Side-chain recognition between a nanobody and an ester cyclase

The target was an ester cyclase from the Terrabacteria group, possibly a single domain of it: MTLNPMDFATRFFKGQDELKGLLKPELCAPTYVAEIVGFPPMDAAGHGEFGRAFYAAFPDIYHTIDEALSTDDGIVVRFTLRGTHKAPFMGIPATNRVITVSAIVLLTVVNDQVTHLRAIFDQLGMMRQLGVVPS

The starting design was a nanobody (VHH): QVQLVETGGGSVQAGDSLTLSCAASERINSFYNVGWYRQVPGKEREPVAALYISIGLTNYADSVEGRFTISRDNAKNTMYLRMSSLKPEDTAVYYCAAVEVFSTSVEPDYWGQGTQVTVSS

Predicted structure:
């Protein structure tokens, strides 16, 4: 079966936008593991809580899917997150600054469900935009 | 429940060095950041040093930049504050603190009990 990478990426990440950081349960396999560089591995619930913290601090945050490519066992997605820092975020008081953060995500997909998510996002760039780190 | 326990405080002379330790009941890598704060009687608790775990970034208060160093030993679940060239104005109760990855708060989620550092002239 040929997976449409843009359609799947849209369902997954725009679905996360709709759920304010939580993941669509029907798109996550029972064995779901997220590995985001710099953070401990998370199951689907843990990744949802990770996302919820972002959406709580950046209520207008959203994904823009920049590109999506098929792989033998899933898809690779490059997206941009944009949002305004309106509430406390992991110890940082609201700054009212806008962030624009790039990410690359590898999704392993079996039977229309993600089994593994491996990601990196521009964490240092985000911290600079929030004013935590000198430019 | 996460517990943080500071050790290494004491009385020293101006110009001396002292290293504080903070043992954590959980892995240091499970936090978003870890750090040190200090409080002088009659003043608000102030940040001294922070380590942002995911990117390895350190940040220091201007008053201690170049004199203090935050570090960690993941195998021992311990973070450190190495204080050199100590001054009498560094006299305070020092607290270690940690922020959860999921935190939506300005305040650290966990605090130690504090350890006294006294620097005499």
């Amino acid at each position: 079966m040929t997976l449409n990478p843009m359609d799947f990426a849209t369902r997954f990440f725009k679905g996360q936008d709709e759920l304010k950081g939580l993941l669509k349960p029907e798109l996550c396999a029972p064995t779901y593991v997220a590995e985001i560089v710099g953070f401990p591995p998370m199951d689907a619930a843990g990744h949802g809580e990770f996302g919820r913290a972002f959406y709580a601090a950046f209520p207008d945050i959203y994904h823009t899917i920049d590109e999506a490519l098929s792989t033998d066992d899933g898809i690779v997605v490059r997206f941009t997150l944009r949002g305004t820092h309106k509430a406390p975020f992991m110890g940082i008081p609201a700054t009212n600054r806008v962030i624009t953060v790039s990410a690359i995500v590898l999704l392993t997909v079996v039977n229309d469900q993600v089994t593994h998510l491996r990601a990196i996002f521009d964490q240092l760039g985000m911290m600079r935009q929030l004013g935590v780190v000198p430019s | 429940q996460v517990q943080l326990v500071e050790t290494g405080g004491g009385s020293v002379q101006a110009g001396d060095s002292l290293t504080l330790s903070c043992a954590a009941s959980e892995r240091i890598n499970s936090f978003y950041n870890v750090g040190w704060y200090r409080q002088v009687p009659g003043k608000e608790r102030e940040p001294v040093a922070a380590l942002y775990i995911s990117i390895g970034l350190t940040n220091y208060a201007d008053s201690v930049e170049g004199r203090f160093t935050i570090s960690r030993d993941n195998a021992k679940n311990t973070m450190y504050l190495r204080m050199s060239s100590l001054k009498p104005e560094d006299t305070a109760v020092y607290y270690c603190a940690a922020v959860e990855v999921f935190s939506t708060s300005v305040e650290p989620d966990y605090w130690g009990q504090g350890t006294q550092v006294t620097v005499s002239s």

Residues are numbered sequentially along each chain, not by an antibody scheme. The nanobody sat across a largely nonpolar surface of helices and loops. Its CDR1 reached the target's Phe39, Met90 and Met127, while CDR2 lay against the helix bearing Gln123 and Leu124. CDR3 covered the target's Glu49, Phe50 and Ala53 and hydrogen-bonded to the loop backbone at Met90 and Gly91.

All structures and outcomes were computed rather than measured, with each effect judged by comparing predicted interfaces. Every variant carried mutations in the nanobody and was compared with the template, the best design up to that point.

1. In CDR3, Phe102 to Leu was paired with Thr104 to Leu. Phe102 had rested on the target's Glu49 and Phe50, and Thr104 on Ala53. The variant ranked worse. No reliable pose emerged, so neither leucine could be singled out.

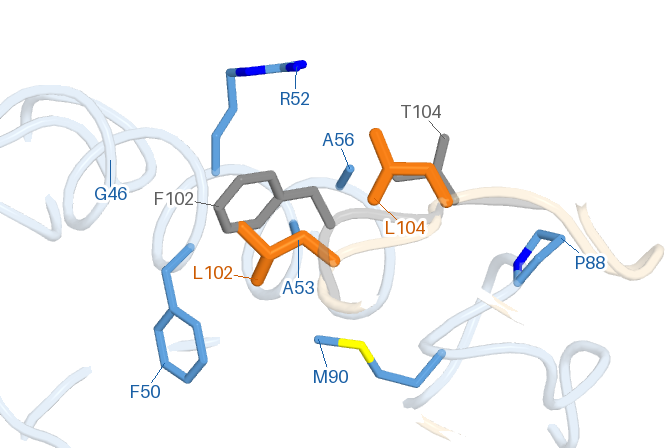
Phe102 to Leu and Thr104 to Leu near the target's Phe50 and Ala53, with old side chains gray, new ones orange and target residues blue. Each close-up shows one of several predicted models, with close polar atoms joined by dashes; a bond that most other predictions lack is treated as absent in the text.

2. Tyr32 to Gln replaced a CDR1 ring touching the target's Phe39, Met90 and Met127, while Ser103 to Leu altered a CDR3 residue bonded through its backbone to Met90. Predicted affinity fell, and the binding mode was uncertain. A polar amide may suit that greasy patch less than a ring does.

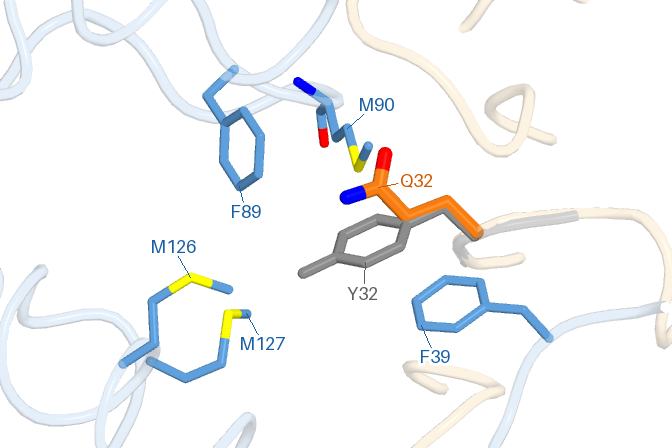
Tyr32 to Gln, overlaid on the template's pose, beside the target's Phe39, Met90 and Met127.

3. Leu57 to Asp in CDR2 accompanied Ser103 to Asp and Thr104 to Ile. The old residues had met the target's Val133, the Met90 backbone and Ala53, respectively. This variant scored below the template and had no dependable placement. Burying carboxylates against nonpolar groups is costly, which could explain the result.

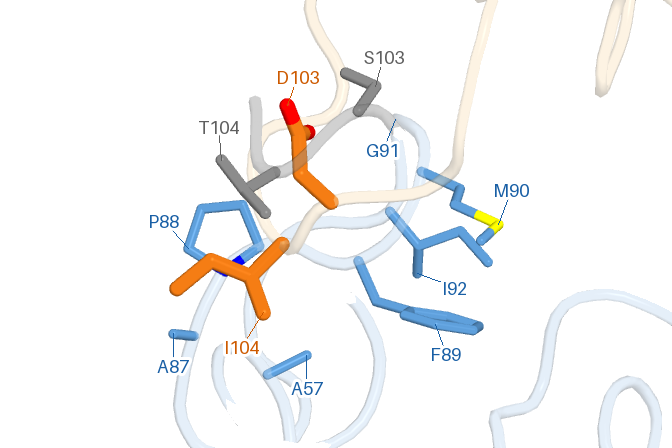
Thr104 to Ile and Ser103 to Asp, overlaid on the template's pose, by the target's Phe89, Met90 and Gly91.

4. Ile55 to Val shortened a CDR2 side chain lying on the target's Gln123 and Leu124. Phe102 to His and Thr104 to Phe changed the residues facing Glu49, Phe50 and Ala53. The combination was computed to be unfavorable. With the pose unresolved, contacts offered no explanation.

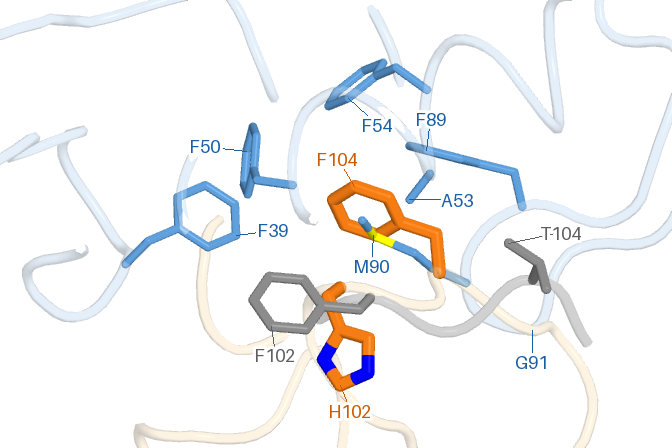
Thr104 to Phe and Phe102 to His, overlaid on the template's pose, near the target's Phe50 and Ala53.

5. Val99 to Leu, Val101 to Ile and Ser103 to Leu all enlarged CDR3. Val99 and Ser103 had engaged the target's Met90, and Val101 its Phe39 and Phe50. The mutations were expected to reduce affinity. No convincing complex was predicted, perhaps because the added bulk crowded the loop.

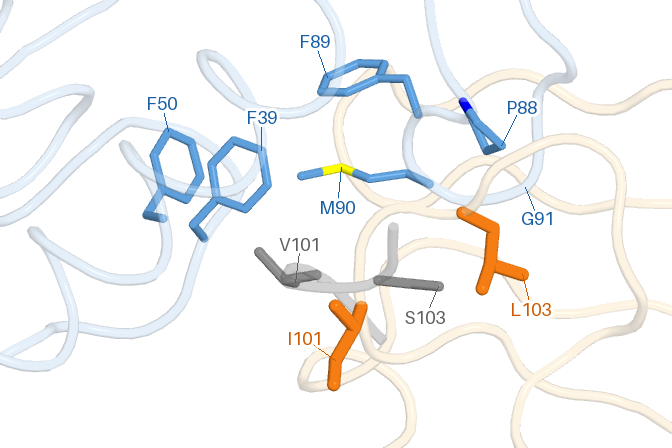
Val101 to Ile and Ser103 to Leu, overlaid on the template's pose, near the target's Phe39, Phe50 and Met90.

6. Thr104 to Ile was combined with Val106 to Gly. Thr104 had faced the target's Ala53, and Val106 had lain on Pro88 and Pro93. The variant ranked better and became the template. Ile104 kept the Ala53 contact, whereas Gly106 only grazed the target loop. The nanobody's Val99 also gained Gly91, and its Phe102 gained Met42. Isoleucine plausibly matched the alanine's methyl group while glycine let CDR3 settle, although their contributions were not separated.

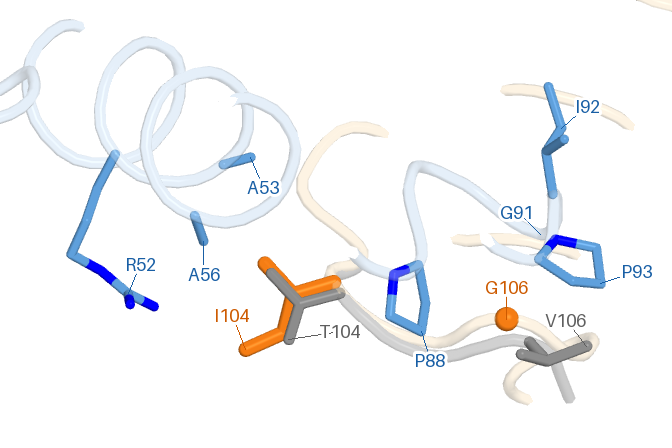
Val106 to Gly and Thr104 to Ile against the target's Ala53, Pro88 and Pro93.

7. Ser54 to Thr added a methyl group to a CDR2 residue that touched the target's Gly38 and Phe39 and hydrogen-bonded to Gln123. Phe102 to Ala removed a ring from Met42 and Phe50. Predicted affinity fell sharply. No trustworthy pose remained to show why.

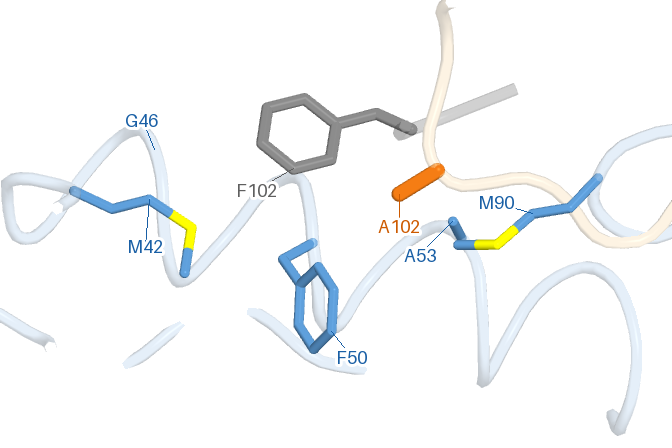
Phe102 to Ala, overlaid on the template's pose, near the target's Met42 and Phe50.

8. Asn59 to His changed a CDR2 residue resting on the target's Val133, and Gly106 to Leu placed a side chain where glycine had skimmed Pro88, Gly91, Ile92 and Pro93. The variant scored far below the template, without a settled pose. Leucine may have cost CDR3 room or flexibility, though histidine could also have been responsible.

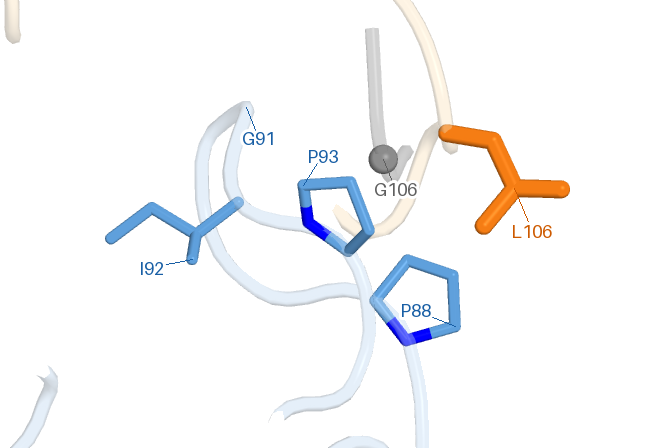
Gly106 to Leu, overlaid on the template's pose, beside the target's Pro88, Ile92 and Pro93.

9. Ser54 to Thr and Phe102 to Ala, at the sites facing the target's Gln123 and Phe50, were joined by Leu57 to Ile. In this template Leu57 only brushed the target's Leu124. The variant ranked worse. The drop was smaller than in variant 7, but another uncertain pose left the isoleucine's role unclear.

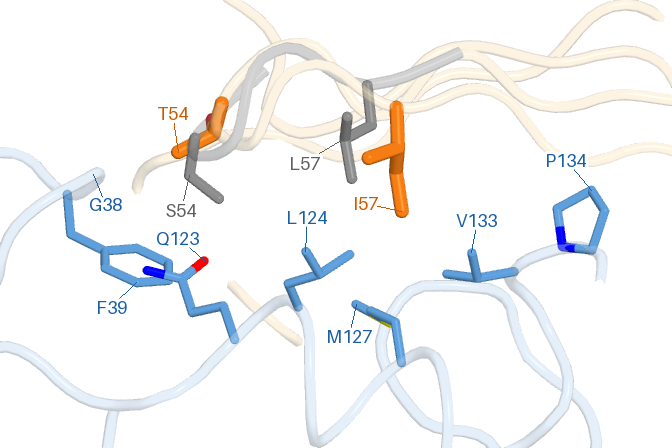
Leu57 to Ile and Ser54 to Thr near the target's Phe39, Gln123, Leu124 and Val133.

10. Val99 to Ala trimmed a residue touching the target's Met90 and Gly91, and Phe102 to Val trimmed one touching Met42 and Phe50. The pair was computed to be strongly unfavorable and could not be placed reliably. Weaker packing of position 99 against the target's Met90 was one possible cause.

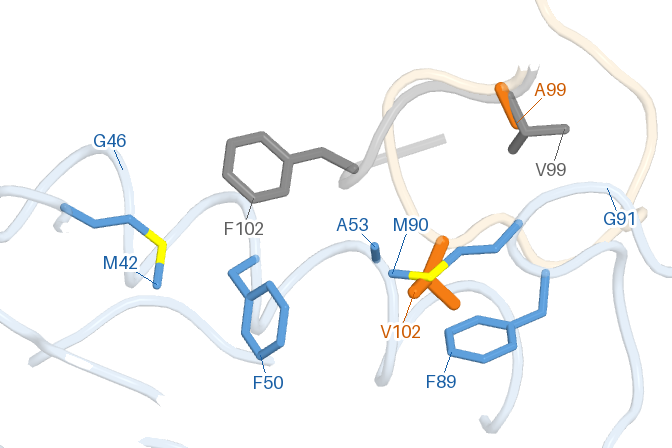
Phe102 to Val and Val99 to Ala, overlaid on the template's pose, near the target's Phe50 and Met90.

11. Ser30 to Met and Tyr32 to Phe in CDR1 came with Gly56 to Asn in CDR2. Tyr32 had lain on the target's Phe39 and Met90, while the other two had no consistent partner. Predicted affinity rose greatly, and the variant became the template. Met30 reached the target's Pro40, Phe32 added Met127 to the ring's contacts, and Asn56 remained unengaged. The gain probably reflected wider nonpolar packing and one less hydroxyl to desolvate, though no mutation was tested alone.

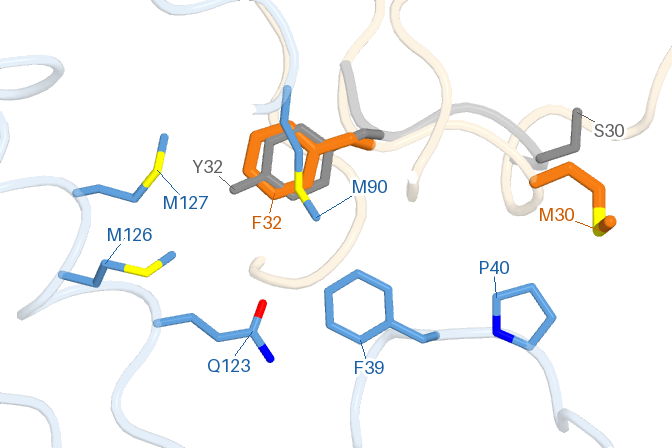
Tyr32 to Phe and Ser30 to Met against the target's Phe39, Pro40, Met90 and Met127.

12. Leu57 to Gln made a contact with the target's Val133 more polar, and Val101 to Pro altered the residue against Phe39 and Phe50. The variant ranked far worse, with no credible pose. Proline may have distorted CDR3, and glutamine may have been a poor partner for valine.

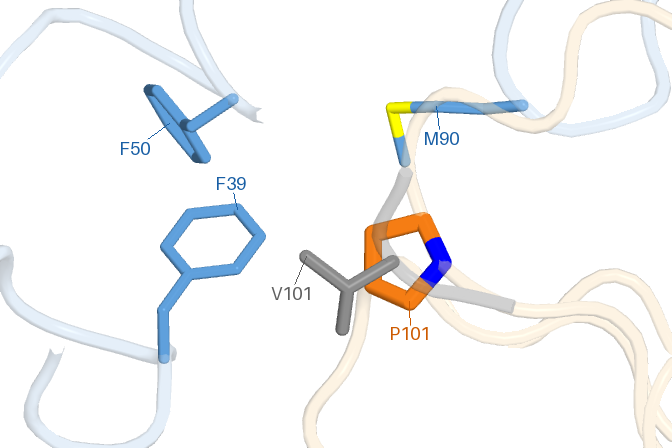
Val101 to Pro near the target's Phe39, Phe50 and Met90.

13. Ile55 to Leu was paired with Phe102 to Met. Ile55 had touched the target's Gln123 and Leu124, and Phe102 its Met42, Glu49 and Phe50. These mutations were expected to reduce affinity substantially. Leu55 added Met127, and Met102 exchanged Phe50 for Gly46. Elsewhere, the nanobody's Asn33 bonded to the target's Met90 backbone, its Tyr52 met Ile92 and its Ile104 met Arg52. However, its Met30 left Pro40, its Val99 left Gly91, and its Ser103 lost the backbone bond to Met90. The interface seemed to have shifted, with the new contacts failing to repay those lost.

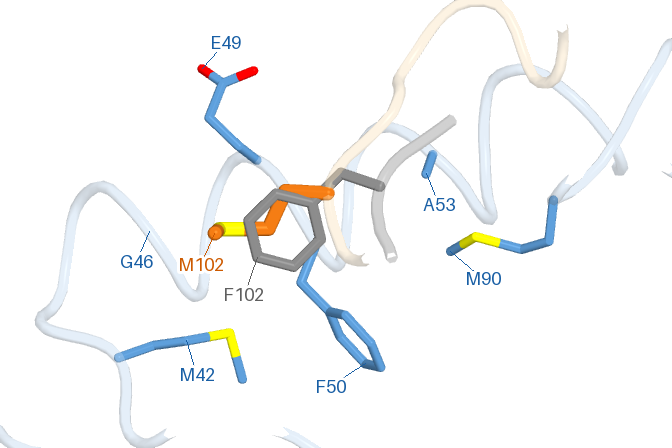
Phe102 to Met among the target's Met42, Gly46, Glu49 and Phe50.

14. Phe32 to Tyr, Ser54 to Val and Val101 to Ile changed three residues touching the target's Phe39. Phe32 had also met Met90 and Met127, Ser54 had touched Gly38 and bonded to Gln123, and Val101 had met Phe50. The variant scored far below the template and lacked a clear pose. Valine cannot supply a side-chain hydrogen bond, and tyrosine returned a hydroxyl to a nonpolar patch, so either may have contributed.

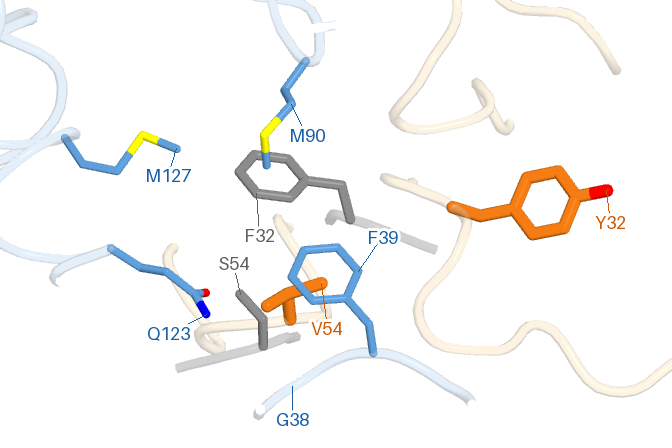
Ser54 to Val and Phe32 to Tyr near the target's Phe39, Gln123 and Met127.

15. Ser54 to Thr and Phe102 to Ala were applied to the current template, where Ser54 met the target's Gly38, Phe39 and Gln123, and Phe102 met Met42, Glu49 and Phe50. The pair was computed to be favorable and was kept. Thr54 preserved the packing and the Gln123 hydrogen bond, while Ala102 only lightly touched Glu49, Phe50, Ala53 and Met90. The same pair had ranked far worse in variant 7. The mutations from variant 11 perhaps anchored the nanobody well enough to spare the ring, but the contacts did not explain the gain itself.

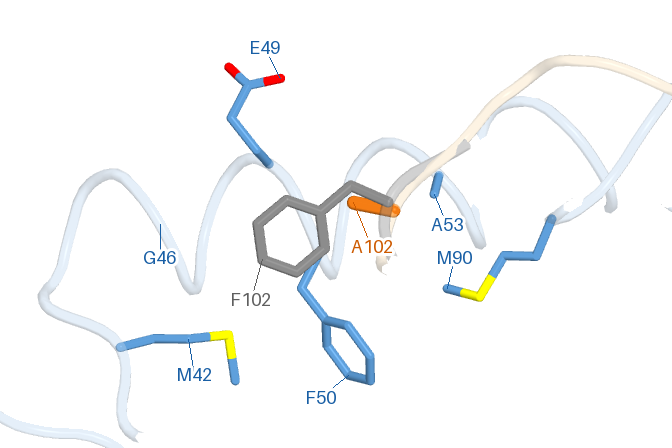
Phe102 to Ala near the target's Met42, Glu49, Phe50 and Ala53.

Variant 15 was the best design overall, ranking far better than the start and having a confidently predicted interface. It carried Met30, Phe32, Thr54, Asn56, Ala102, Ile104 and Gly106.

Its sequence was: QVQLVETGGGSVQAGDSLTLSCAASERINMFFNVGWYRQVPGKEREPVAALYITINLTNYADSVEGRFTISRDNAKNTMYLRMSSLKPEDTAVYYCAAVEVASISGEPDYWGQGTQVTVSS

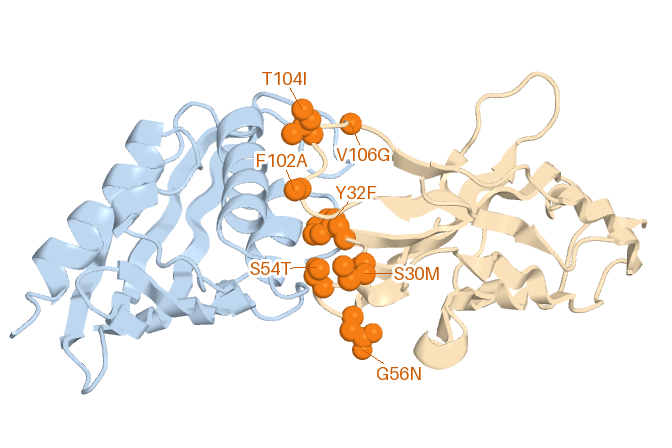
The final complex, with the target pale blue, the nanobody pale orange and side chains differing from the start as orange spheres.

The predictions favored nonpolar coverage of this target: the nanobody's Phe32 against Phe39, Met90 and Met127, its Met30 against Pro40, and its Ile104 against Ala53. Compact valines at 99 and 101 covered the target's Met90 and Phe50, while the nanobody's Tyr52, Ile55 and Leu57 covered Met127, Leu124 and Val133. The favored polar contacts were a small hydroxyl-bearing residue at 54 for the target's Gln123, Asn59 for its Val132 backbone, and backbone pairing of Ser103 and Ser105 with its Met90 and Gly91. Glycine was favored at 106, whereas alanine at 102 ranked better only once Met30, Phe32 and Asn56 were present. With the caution that mutations always came in groups, the predictions argued against polar replacements at 32 or 57, proline at 101, and added bulk at 99, 101 or 103.